Designing a nanobody against a MerR family transcriptional regulator

How does a binder grip a surface that mixes opposite charges with nonpolar side chains and exposed backbone? The target, a bacterial MerR family transcriptional regulator, poses this problem. Its site combines an arginine-rich helix and loop with another helix bearing glutamates, and any polar group covered there gives up water and needs a partner in return.

Target sequence: MADDTLFDRPVYVISVAAELASMHPQTLRMYERRGLVAPRRLPNNRRMYSQQDLERLRRIQELTEIGLNLAGVERVLELEHLVASLQADMERLRAEMEEAARRFRKEVQRVEQSHRHDLVPVGSAAVIALRRRTGGGER

Starting nanobody: QVQLVESGGGLVQPRGSLRLSCAASGFSLSSYNVSWYRQAPGKEREMVSTINRNGWLINYSDSVKGRFTISRDNAKNTVYLHMNSLKPEDTAVYYCNALGDDDEPWGQGTQVTVSS

Residues are numbered sequentially along each chain, not by an antibody scheme. Every structure and binding effect described here is computed rather than measured.

Trial 1 makes the substitution L99M in the binder's CDR3 loop, where leucine only grazes target R41. Predicted binding is essentially unchanged, so the starting design remains the baseline, the best design so far. Methionine rests against target E32, apparently with little net benefit.

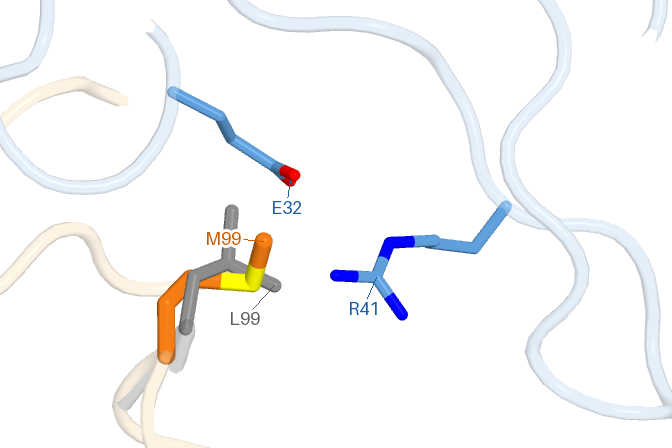
L99M beside target E32 and R41, with the old side chain gray, the new one orange and target residues blue. Each close-up shows one of several predicted models, with close polar atoms joined by dashes; the text counts only contacts that most of the models share.

Trial 2 introduces N54R in CDR2, where asparagine scarcely reaches target E74 and E78. The variant is predicted to bind more tightly and becomes the baseline. Arginine lies against both glutamates and forms a salt bridge with E78. That pairing probably outweighs the nearby positive charge of target R75 and a lost hydrogen bond from binder Y37 to target N45.

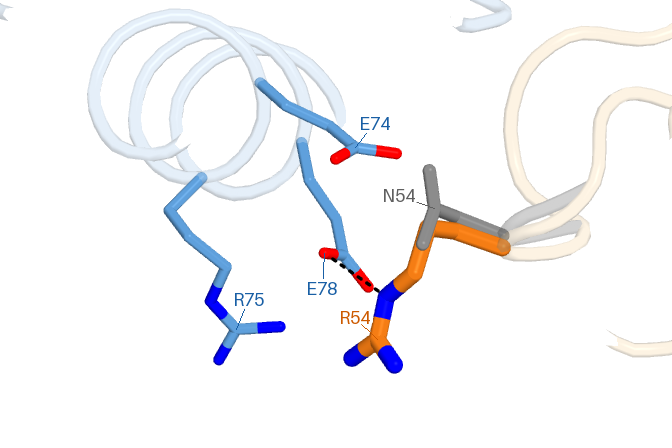
N54R with target E74, R75 and E78.

Trial 3, W56I, replaces a CDR2 tryptophan that lies across target L77, E78 and H81. Predicted binding is far weaker, and tryptophan stays. The variant cannot be placed reliably on the target, so its contacts are unknown. A compact, branched side chain plausibly cannot cover the helix as the broad indole ring does.

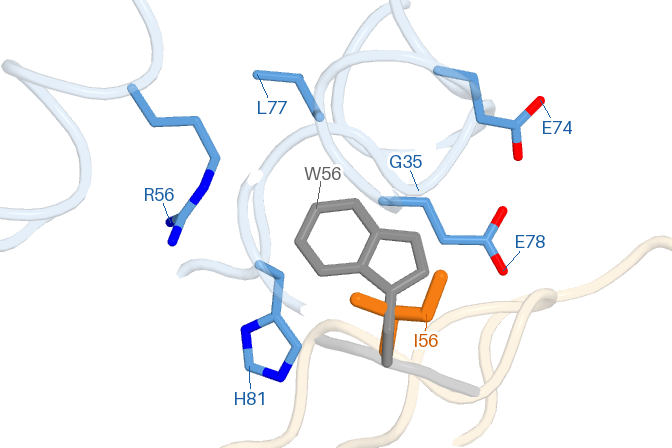
W56I laid onto the earlier pose, with target G35, R56, E74, L77, E78 and H81.

Trial 4 tests L57P next door, where leucine nestles against target V37, A38 and R56. This design ranks far worse and is dropped. No dependable model of the complex emerges. Proline has less nonpolar reach, lacks an amide hydrogen and restricts the backbone, any of which could disturb CDR2.

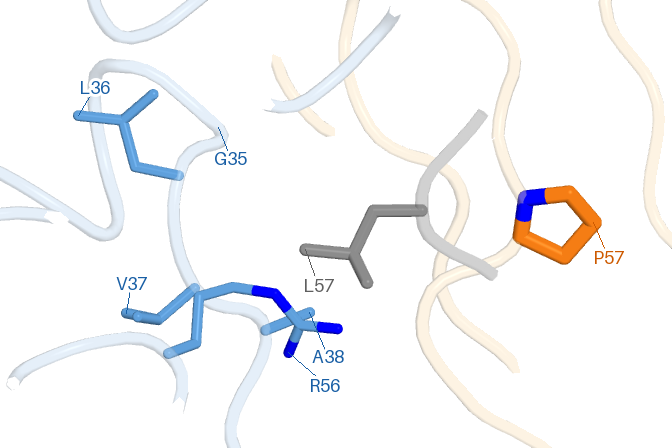
L57P laid onto the earlier pose, with target G35, L36, V37, A38 and R56.

Trial 5 returns to L99M, now with binder R54 present and the leucine lightly brushing target E32 and R41. The substitution is predicted to strengthen binding and joins the baseline. Methionine again settles against target E32, perhaps helped by its longer, flexible chain. The contacts do not explain why it helps here but not in trial 1.

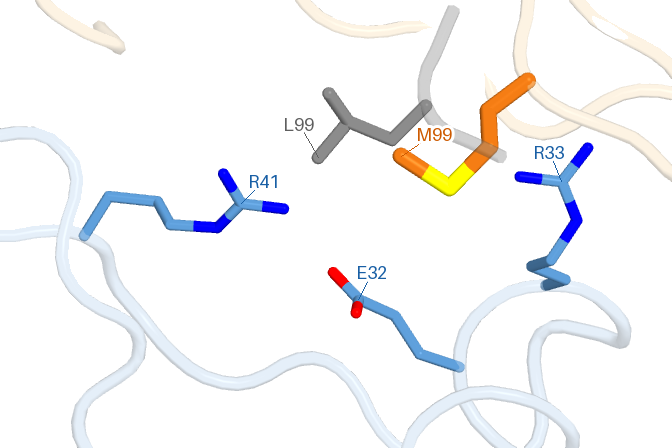
L99M with target E32, R33 and R41.

Trial 6, W56S, puts serine in place of the tryptophan covering target L77, E78 and H81. It is predicted to impair binding severely and is not kept. Again, no reliable binding geometry results. Since neither a small polar residue nor an aliphatic one can stand in, the ring's size and flatness probably matter.

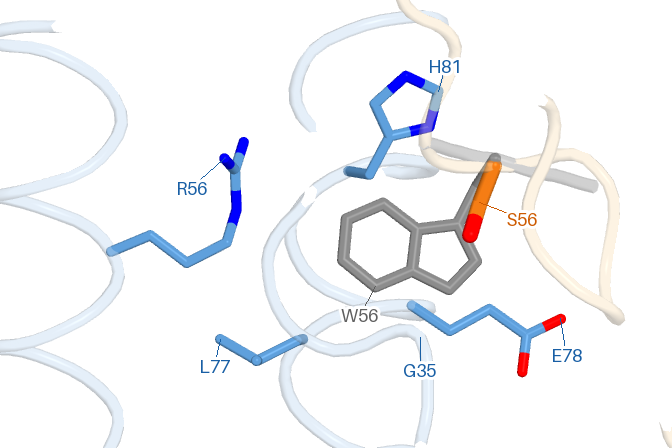
W56S laid onto the earlier pose, with target G35, R56, L77, E78 and H81.

Trial 7 makes R53K in CDR2. The arginine forms a salt bridge with target E74 and leans on target R34 despite their like charges. Predicted binding is weaker, so arginine remains. Lysine keeps the bridge and the nearby like charge but loses the packing, while binder L57 gains contact with target L36. Arginine's flat guanidinium group may lie against another arginine more comfortably than lysine's compact charge can.

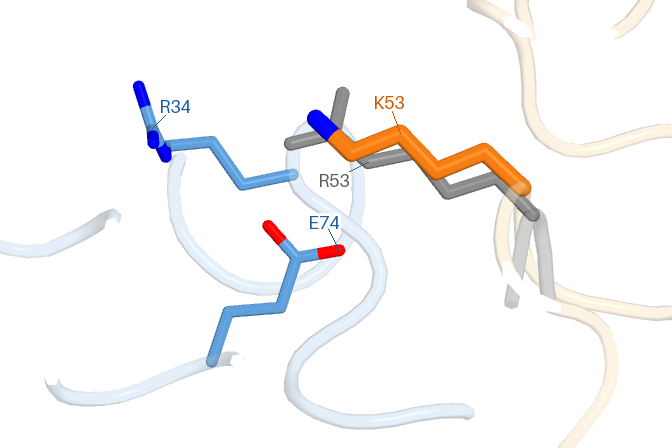
R53K with target R34 and E74.

Trial 8 tests N59W in CDR2, where asparagine hydrogen bonds to the backbone of target A38 and touches target R40. The variant ranks far worse and is set aside. Tryptophan preserves the R40 contact but loses the hydrogen bond, suggesting that bulk cannot replace a well-placed amide here.

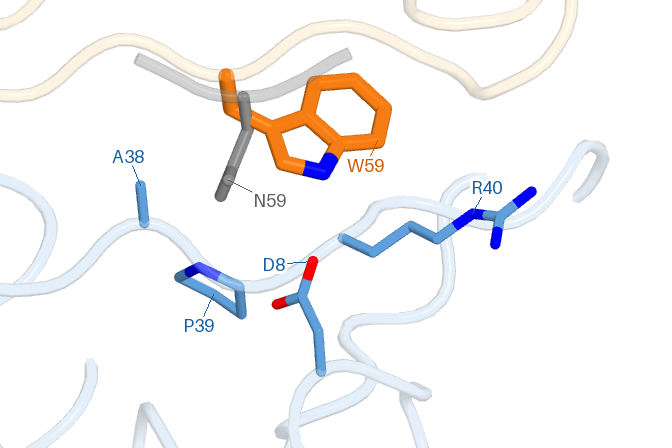
N59W with target D8, A38, P39 and R40.

Trial 9, R53V, revisits the arginine that meets target R34 and E74. This design is predicted to bind much more weakly, and the baseline stands. Valine makes no lasting target contact, and binder N33 loses its hydrogen bond to the backbone of target R33. Binder R54 and W56 gain polar contacts with target E74, and binder M47 meets target R40, without making up the loss. Valine probably costs more than lysine because it lacks both reach and charge.

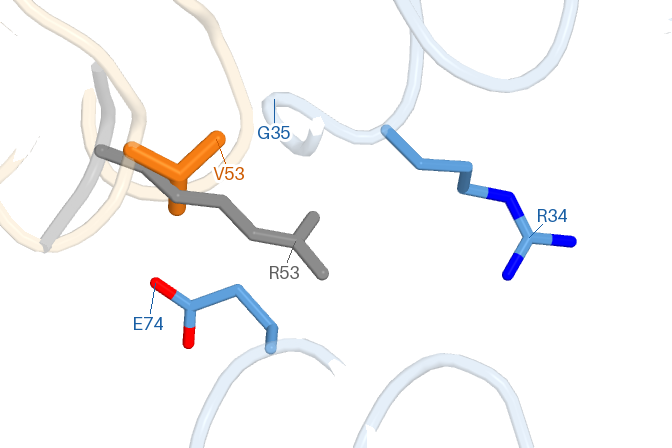
R53V with target R34, G35 and E74.

Trial 10 introduces G100N in CDR3, where the glycine backbone hydrogen bonds to target R33. Predicted binding is stronger, and the substitution is carried forward. Asparagine keeps that bond, and the differences lie elsewhere: binder D101 forms a salt bridge with target R34, the charge of binder R53 no longer crowds R34, and binder M47 contacts target R40. The benefit may be indirect, with a less flexible residue favoring a useful loop shape.

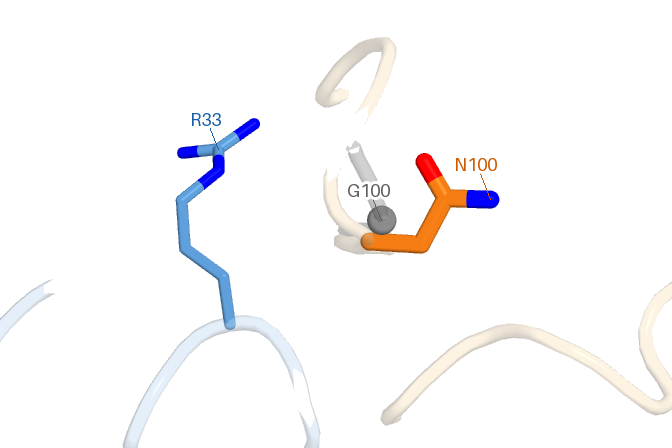
G100N with target R33.

Trial 11 makes D103Y at a CDR3 aspartate that only skims target R33. It ranks about the same and is not adopted. Tyrosine finds no consistent partner, although binder D101 gains a salt bridge with R33. This side chain seems peripheral to the interface.

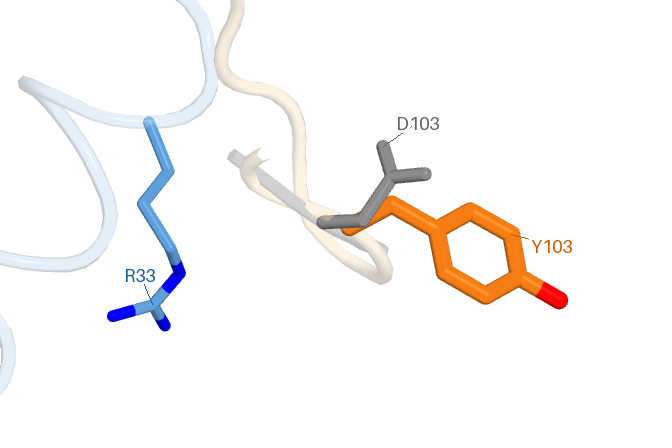
D103Y with target R33.

Trial 12, M99P, replaces the methionine now resting on target E32 and R33. The substitution is predicted to weaken binding, so methionine stays. Proline holds no steady contact, and target R34 loses both its salt bridge with binder D101 and its backbone hydrogen bond with binder R53. Proline probably reshapes the loop as well as removing packing.

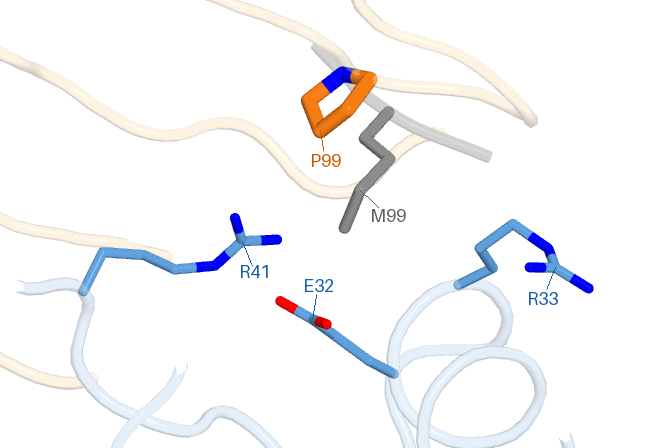
M99P with target E32, R33 and R41.

Trial 13 tests D101S at the CDR3 aspartate paired with target R34. Predicted binding stays about level, and the baseline keeps aspartate. Serine only brushes target R33 and R34, while binder R53 loses its packing and hydrogen bond with R34 and sits near its charge again. However, target R33 gains a salt bridge with binder E104 and a hydrogen bond with the backbone of binder D103. These may compensate, which is a reminder that a modelled salt bridge can be dispensable.

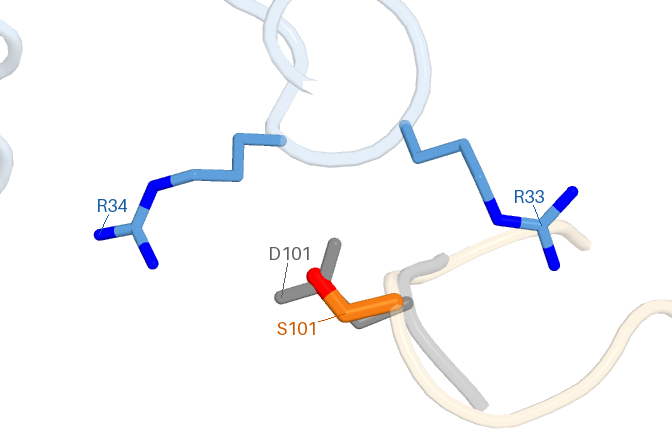
D101S with target R33 and R34.

Trial 14, R54H, changes the arginine that lies on target E74 and pairs with target E78. The design ranks worse, and arginine is retained. Histidine hydrogen bonds to E74 and touches E78, but the salt bridge disappears and binder R53 nears the charge of target R34. Like the original asparagine, histidine is shorter than arginine and largely neutral, which suggests that this position benefits from a long, positive side chain.

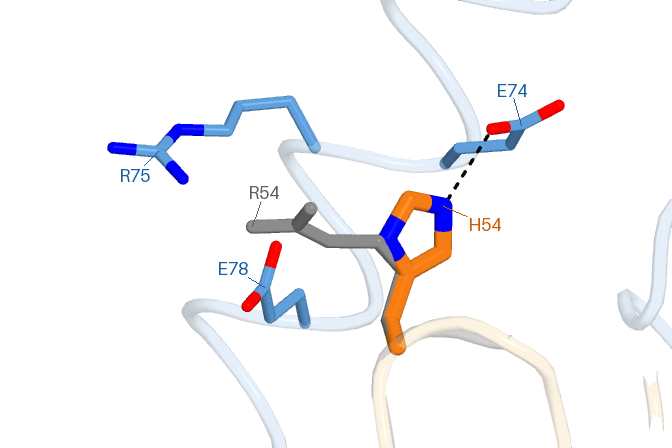
R54H with target E74, R75 and E78.

Trial 15 makes N100Y, where the asparagine's backbone hydrogen bonds to target R33. The variant is predicted to bind more weakly and is discarded. Tyrosine keeps no stable target contact, binder M99 leaves target E32 and R33, and target R34 loses its bridge to binder D101 while nearing the charge of binder R53. The bulky ring likely displaces CDR3.

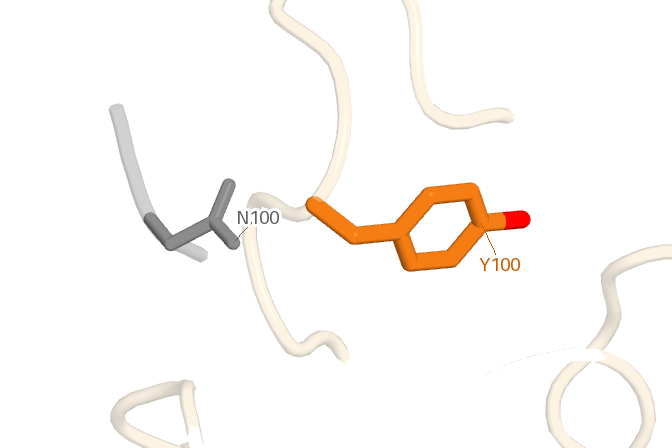
N100Y with the old binder laid onto the new pose and no target residue close enough to draw.

The best design overall is N54R/L99M/G100N. It ranks far better than the start, and its interface is modelled with confidence.

Final nanobody: QVQLVESGGGLVQPRGSLRLSCAASGFSLSSYNVSWYRQAPGKEREMVSTINRRGWLINYSDSVKGRFTISRDNAKNTVYLHMNSLKPEDTAVYYCNAMNDDDEPWGQGTQVTVSS

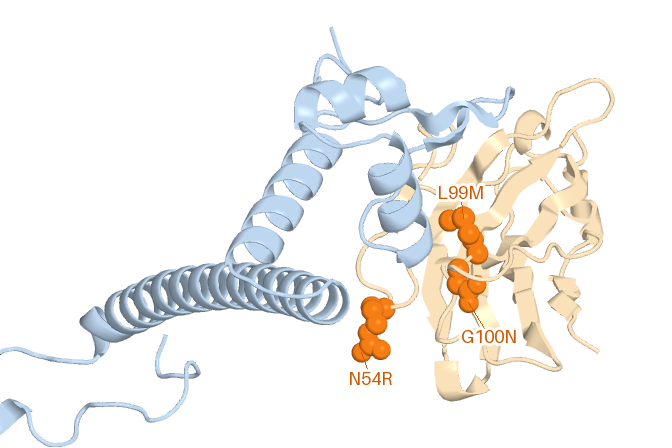
The whole final complex, with the target pale blue, the binder pale orange and side chains that differ from the start as orange spheres.

The predictions favor an interface carried by the binder's CDR2. They call for a broad aromatic ring at 56 against the target helix, leucine at 57 against target V37 and A38, and a small amide at 59 to meet the target backbone. Arginine is preferred at both 53 and 54, reaching target E74 and E78 respectively, and positive charge alone does not suffice at 53.

In CDR3, the predictions favor flexible methionine at 99, at least alongside binder R54, and modestly sized asparagine at 100, while 101 and 103 tolerate the substitutions tried. They argue against proline at 57 or 99, bulky rings at 59 or 100, and shorter side chains at 53, 54 or 56.